A binder at this site had to solve a mixed chemical problem: acidic and basic side chains lay among histidines and nonpolar groups, mostly on loops, so covering the surface meant also finding partners for its charges. The target was an Fe2OG dioxygenase domain-containing protein from Pseudomonadota, and the binder was a nanobody. All structures and binding effects described here were computed rather than observed.

Target sequence: MTTGLDRLCTRLDSRQLISALGRLPAEQSLAVPCLDEHERQTLVSLVDSLTYQSASPVMGGATTPVYQDFELCYDIPPDHQLWELARYLEKRIATTIKKAGLQGHDALQFNDLIVQNYPPGCQGITPHRDHVRYRIVVAIFLLTGDGNFCTCDDRKGVGAKTIPAVPGDLLLMTAPGLVEEKPGPLHFVNGVTRRRRTIGLRYDTHAIINKDLQKT

Starting nanobody: EVQLVESGGGLVQAGGSLRLSCAASGRNLVRYSFGWFRQAPGKERTFVARIDSDDGETYYADSVKGRFTISRDNAKNTVYLQMNSLKPEDTAIYYCAASRDPFDDLGFQYWGQGTQVTVSS

Numbering is sequential along each chain and follows no antibody scheme. Residues belong to the nanobody unless attributed to the target.

## Variant 1

V30I, F103Y and L106P were made in the starting design. V30 in CDR1 grazed target H206 and A207. In CDR3, F103 lay against target M59, V66, Q68, I125 and H128, and L106 against target H131. With these mutations, the nanobody was predicted to outbind the starting design, and all three were carried forward.

Y103 kept the ring's contacts and added a hydrogen bond to target Q68, while I30 and P106 rested on target A207 and H131, respectively. The added hydroxyl and larger aliphatic group may both have helped.

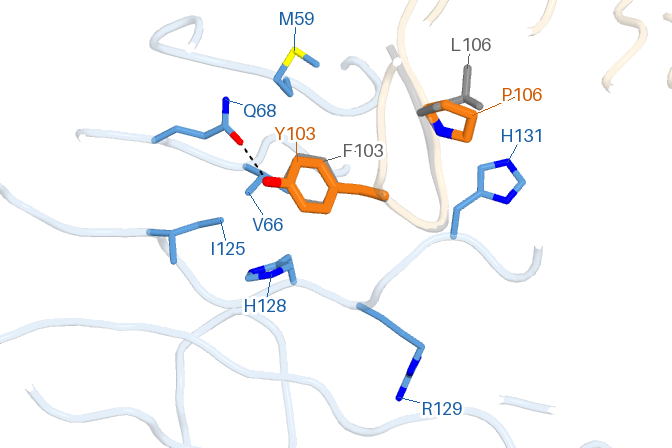
F103Y and L106P, with old side chains in gray and new ones in orange, beside target M59, Q68, H128 and H131 in blue. The close-ups each come from a single predicted structure, whose polar contacts are dashed; some don't hold up in repeat predictions, and the text doesn't count them.

## Variant 2

D54Y, Y103D and G107L replaced a CDR2 aspartate without steady contacts, the tyrosine bonded to target Q68, and a glycine skimming target G60 and G61. In simulations, this variant was predicted to bind far less favorably than the best design so far. No reliable pose emerged, possibly because a short carboxylate could not replace the ring's packing.

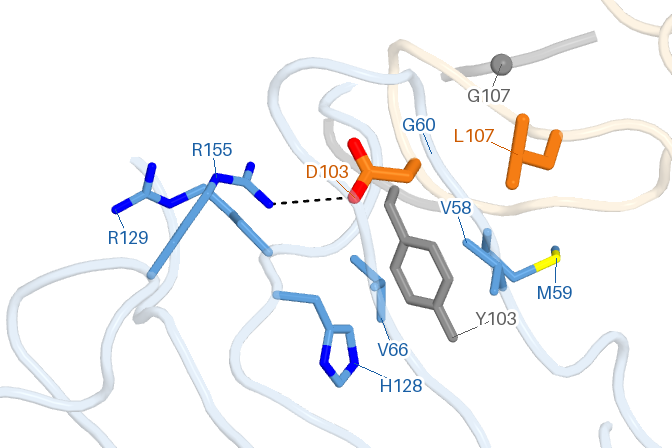
Y103D and G107L with target M59, G60, V66 and H128.

## Variant 3

R31L, Y103T and Q109S altered an arginine salt-bridged to target D112 and D204, the same tyrosine, and a glutamine against target M59. According to the prediction, they made the nanobody much worse at holding the target. Its placement was uncertain, so lost charge pairing and aromatic packing were only plausible causes.

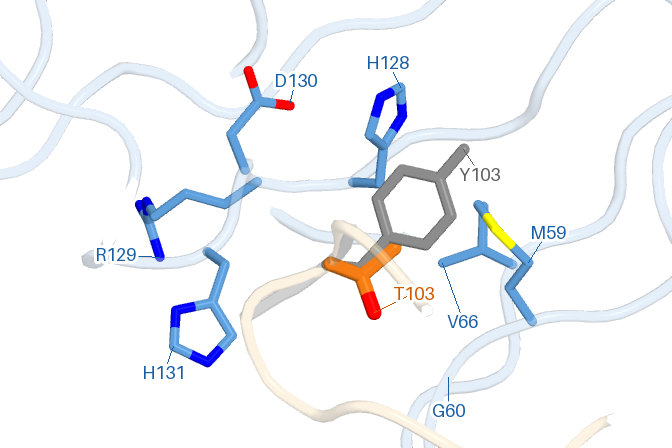
Y103T with target M59, V66 and H128.

## Variant 4

Y32W and R50K changed residues that only brushed target R133 and H131, respectively, while Y103E removed the ring beside target I125 and H128. With these in place, the nanobody was predicted to fall far short of the best design so far. No dependable contacts could be assigned, but glutamate probably suited the ring's partly nonpolar surroundings poorly.

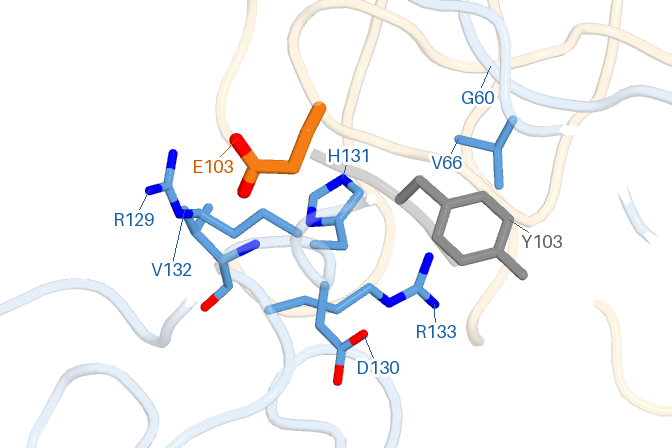
Y103E, laid onto the earlier design's pose, with target V66, R129 and H131.

## Variant 5

S53V replaced a CDR2 serine against target H206, and P102G a CDR3 proline that lay on target Y134 and shared a backbone hydrogen bond with target H131. The modelled variant bound far less favorably than the best design so far.

V53 still met target H206 and G102 kept the backbone bond, but packing on target Y134 was lost, as was that of I30 on target A207. Glycine may have removed useful nonpolar bulk and loosened the loop.

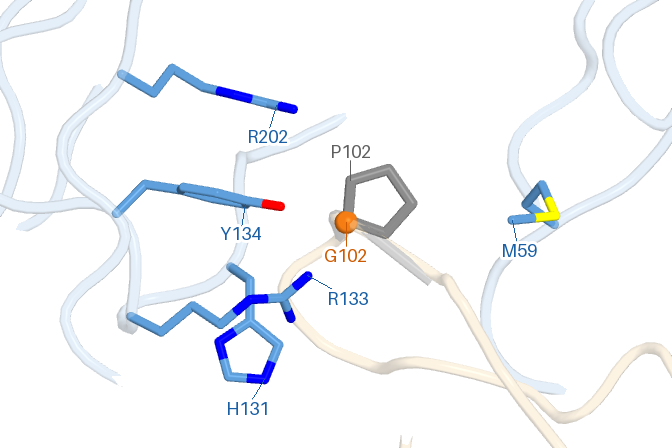
P102G with target M59, H131 and Y134.

## Variant 6

D54Y, E57D and P102K changed the unengaged aspartate, a CDR2 glutamate hydrogen-bonded to target H206, and the proline on target Y134. The prediction was a much poorer hold on the target.

In a shifted pose, Y54 reached target H206 and A207 and K102 met target M59, but D57 had no steady partner. The shorter acid and a charge replacing nonpolar packing were both possible costs.

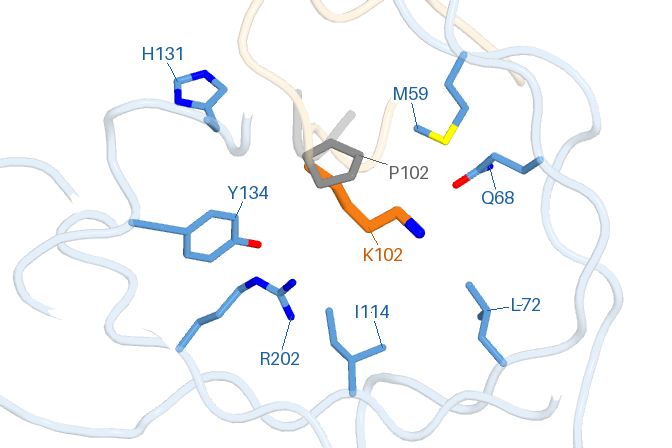
P102K with target M59, H131 and Y134.

## Variant 7

D52N, D54Y and P106L were combined. D52 in CDR2 had rested on target H206 and P106 on target H131, while D54 had no stable partner. The resulting nanobody was expected to greatly underperform the best design so far.

The pose moved, and Y54 lay against target H131, R133 and H206, while N52 and L106 made only glancing contacts. The new ring apparently did not compensate for packing lost elsewhere.

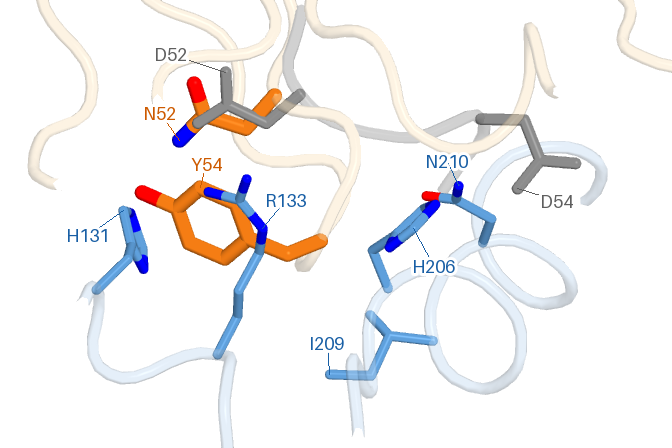
D54Y and D52N with target H131, R133 and H206, the old binder laid onto the new pose.

## Variant 8

R31K, D54Y and P102N replaced the arginine bridging target D112 and D204, the free aspartate, and the proline against target Y134. In simulations of the complex, this variant was predicted to bind less favorably than the best design so far.

The pose shifted, K31 paired only with target D112, and R100 lost its salt bridge to target D75. Y54 met target H206 and A207, and N102 hydrogen-bonded to target Y74. Lysine probably could not reproduce the network of arginine's broad guanidinium group.

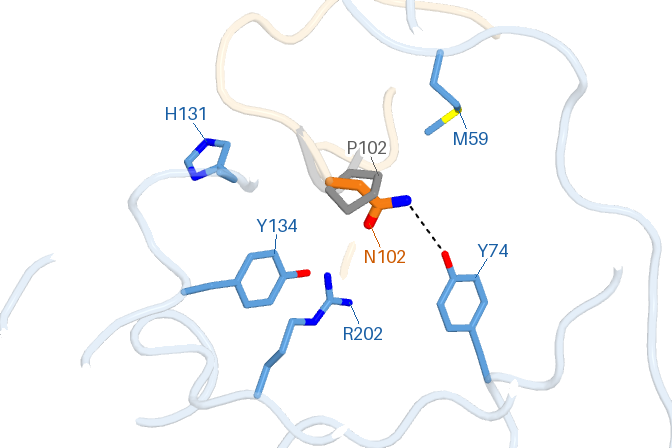
P102N with target Y74, H131 and Y134.

## Variant 9

D101E, Y103W and G107S all fell in CDR3. D101 had contacted target M59 and G60, Y103 had bonded to target Q68, and G107 had grazed target G60 and G61. According to the prediction, the mutations made the nanobody far worse at holding the target. Without a trustworthy pose, crowding by the larger indole remained a conjecture.

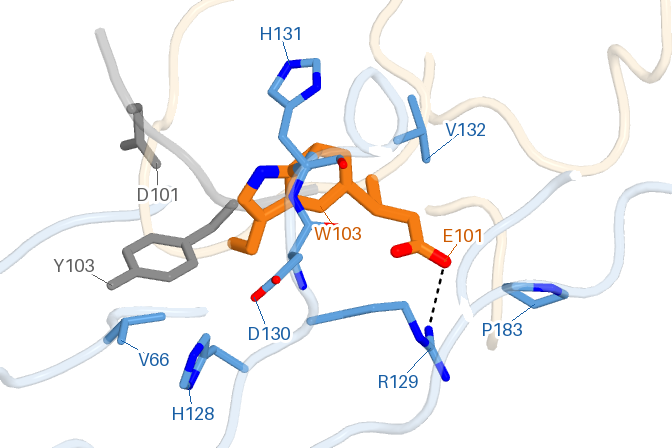
Y103W and D101E with target V66, H128 and H131.

## Variant 10

I30H and P106Y replaced residues against target A207 and H131, respectively, and D104E lengthened a CDR3 acid paired with target R129 and R155. With these in place, the nanobody was predicted to underperform the best design so far.

The new residues kept those partners, so local contacts did not explain the result. The cost may have been indirect, since R31 lost its salt bridge to target D204 and its packing on target D112.

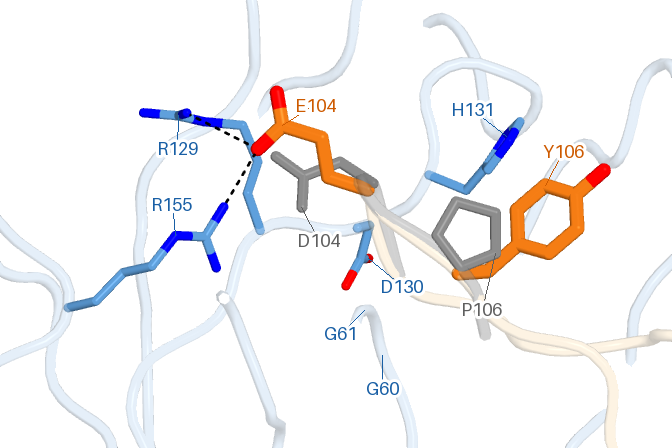
D104E and P106Y with target R129, H131 and R155.

## Variant 11

E57Q, R100D and P102K changed the glutamate bonded to target H206, a CDR3 arginine engaging target Y74 and D75, and the proline on target Y134. The variant was computed to bind much less favorably than the best design so far.

In an altered pose, Q57 disengaged, D100 met target M59, and K102 bonded to target Y74. Reversing the charge at position 100 removed the salt bridge to target D75, which likely contributed.

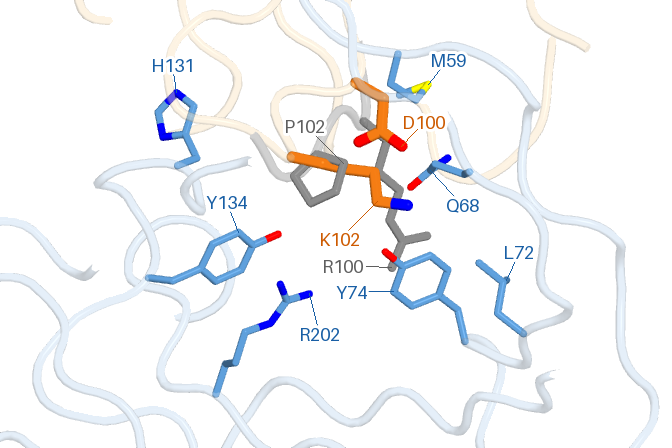
P102K and R100D with target M59, Y74 and H131.

## Variant 12

D54G, P102L and D105V replaced the free aspartate, the proline on target Y134, and a CDR3 aspartate hydrogen-bonded to target G61 and T64. According to the prediction, they made the nanobody better at holding the target, and all three were kept.

The pose shifted. V105 nestled against target M59, G60 and V66, L102 retained the backbone bond to target H131, and G54 brushed target H206. Y32 gained a hydrogen bond to target D75. Valine's nonpolar packing plausibly helped, although its effect was not isolated.

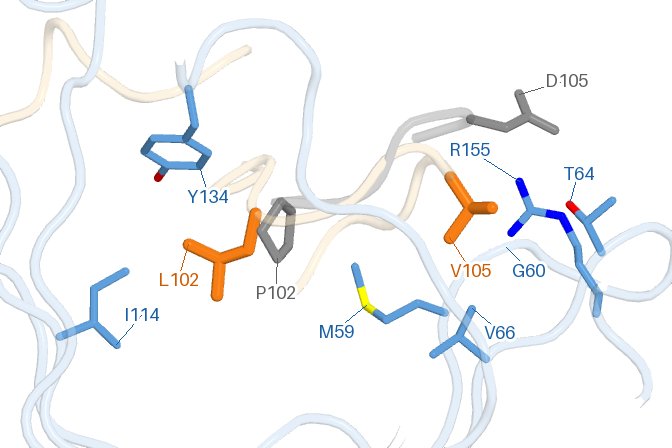
D105V and P102L with target M59, G60, V66 and Y134.

## Variant 13

N28K, S53Y and Y103H each replaced a hydrogen-bonding residue: N28 had engaged target D75, S53 target R133 and H206, and Y103 target Q68. With these mutations, the nanobody was predicted to bind less well than the best design so far.

Y53 spread over target R133, H206, N210 and L213, but K28 found no steady partner. H103 kept the bond to target Q68 but lost contact with target I125, suggesting that the smaller ring filled the space less well.

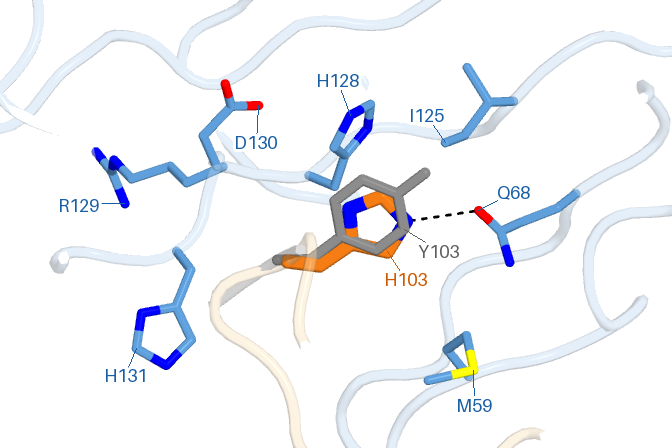
Y103H with target M59, Q68, I125 and H128.

## Variant 14

R100Y and Y103K replaced the arginine now salt-bridged to target D75 and D112 and the tyrosine bonded to target Q68. In simulations, predicted binding was far less favorable than for the best design so far.

Y100 lay on target Y74 and hydrogen-bonded to target D112, and K103 touched target I125 and H128. This was probably too little to offset losing the salt bridges and the bond to target Q68.

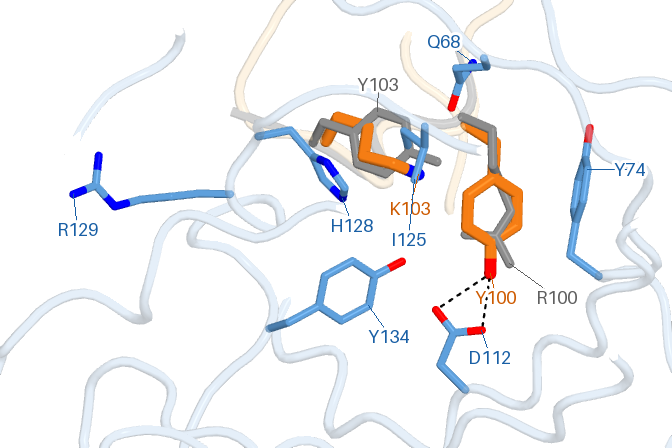
Y103K and R100Y with target Q68, Y74, D112 and H128.

## Variant 15

S99D and D101G changed a CDR3 serine without steady contacts and an aspartate that now only skimmed target H131, R133 and Y134. The prediction was a better hold on the target, and both mutations were carried forward.

D99 grazed target M59, and G101 remained as marginal as its predecessor. The contacts did not explain the gain, which may have reflected loop conformation or the relocated charge.

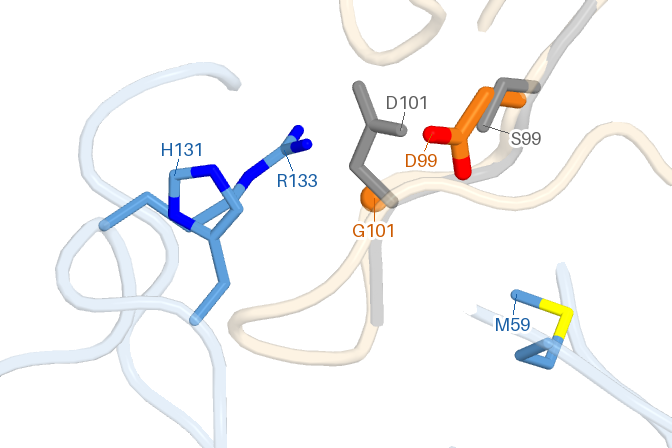
D101G and S99D with target M59, H131 and R133.

## Variant 16

L102N replaced the leucine backbone-bonded to target H131, while F108Y and Q109H altered CDR3 residues that lightly touched target S56. With these in place, the nanobody was predicted to trail the best design so far by a wide margin.

N102 added hydrogen bonds to target Y74 and R202, H109 bonded to target S56, and Y108 stayed peripheral. However, V105 lost its packing on target M59 and V66. The new bonds may not have repaid that loss and the cost of shedding water.

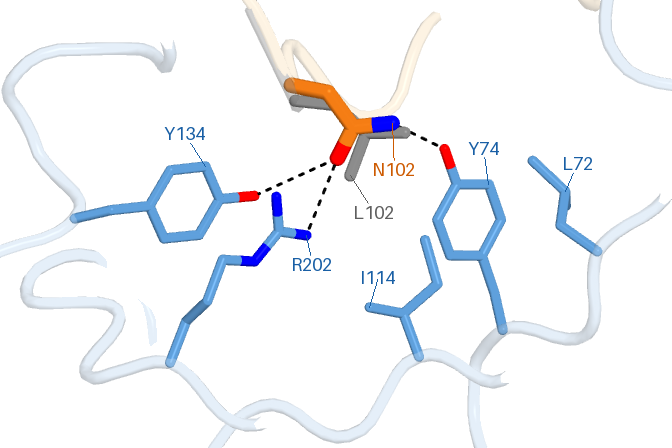
L102N with target L72, Y74, I114 and R202.

## Variant 17

Y32W, R100L and Y103K replaced the tyrosine bonded to target D75, the arginine paired with target D75 and D112, and the tyrosine against target Q68 and I125. The modelled variant bound far less favorably than the best design so far.

The pose changed, leaving W32 and L100 on target Y74 and K103 against target H128, bonded to target Q68. Lost pairing with the target's acids and reduced packing at position 103 were likely costs.

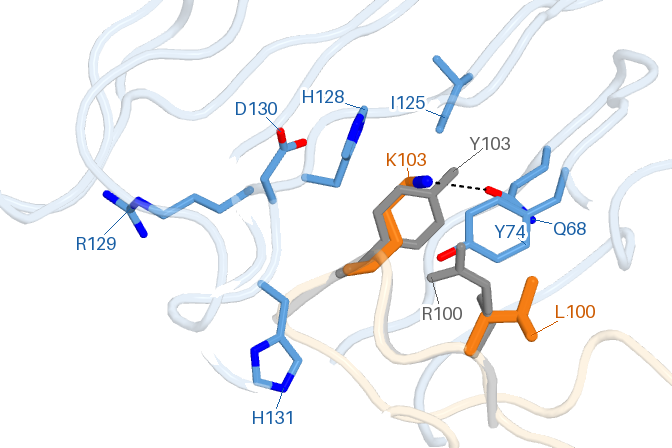
Y103K and R100L with target Q68, Y74 and H128.

## Variant 18

N28Y and Y32N exchanged two CDR1 side chains, both hydrogen-bonded to target D75. According to the prediction, the exchange made the nanobody worse at holding the target.

Y28 lay against target D75 and bonded to the backbone of target I76, while N32 lost steady contact. Hydrogen bonding to the aspartate seemed to depend on each donor's reach.

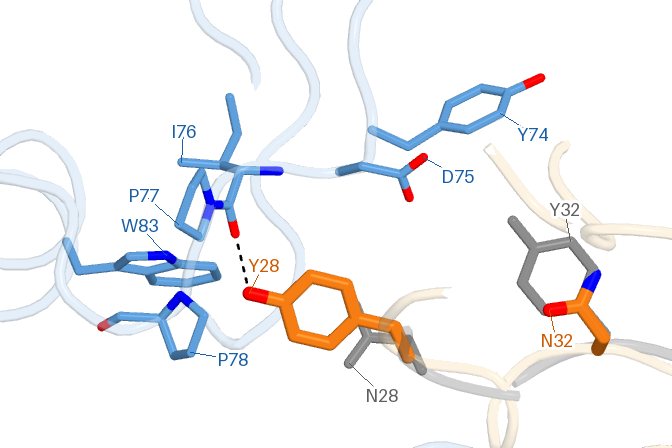
N28Y and Y32N with target Y74, D75 and I76.

## Final design and site preferences

Variant 15 was the best overall and was predicted to bind far better than the starting design, with a confidently modelled interface. It carried V30I, D54G, S99D, D101G, P102L, F103Y, D105V and L106P.

Final sequence: EVQLVESGGGLVQAGGSLRLSCAASGRNLIRYSFGWFRQAPGKERTFVARIDSGDGETYYADSVKGRFTISRDNAKNTVYLQMNSLKPEDTAIYYCAADRGLYDVPGFQYWGQGTQVTVSS

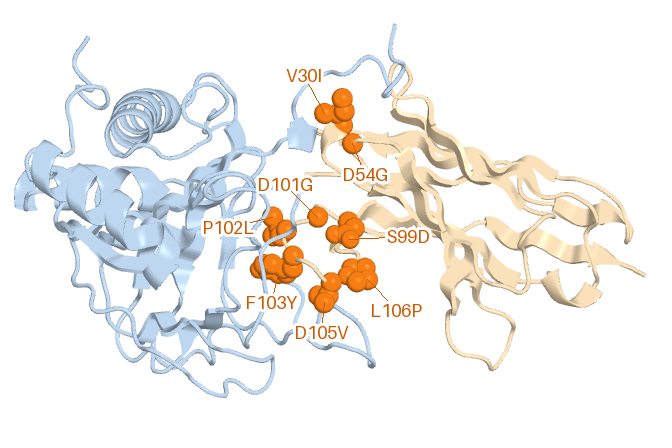
The final complex, with the target in pale blue, the nanobody in pale orange and side chains differing from the start as orange spheres.

Because mutations always came in groups, preferences at single positions remained inferences. In CDR3, the predictions favored tyrosine at 103, packed against target M59, I125 and H128 and hydrogen-bonded to target Q68. Around it they favored nonpolar L102, V105 and P106, with D104 paired to target R155. Against the target's acids D75, D112 and D204, they favored arginines at 31 and 100, supported by the donors N28 and Y32. A small polar S53 served target R133 and H206.

The predictions disfavored variants with charged residues, threonine, histidine or tryptophan at 103, with glycine, lysine or asparagine at 102, with tyrosine at 54, or with either arginine replaced. Added contacts generally did not improve predicted binding when they came at the expense of these salt bridges or the nonpolar packing of CDR3.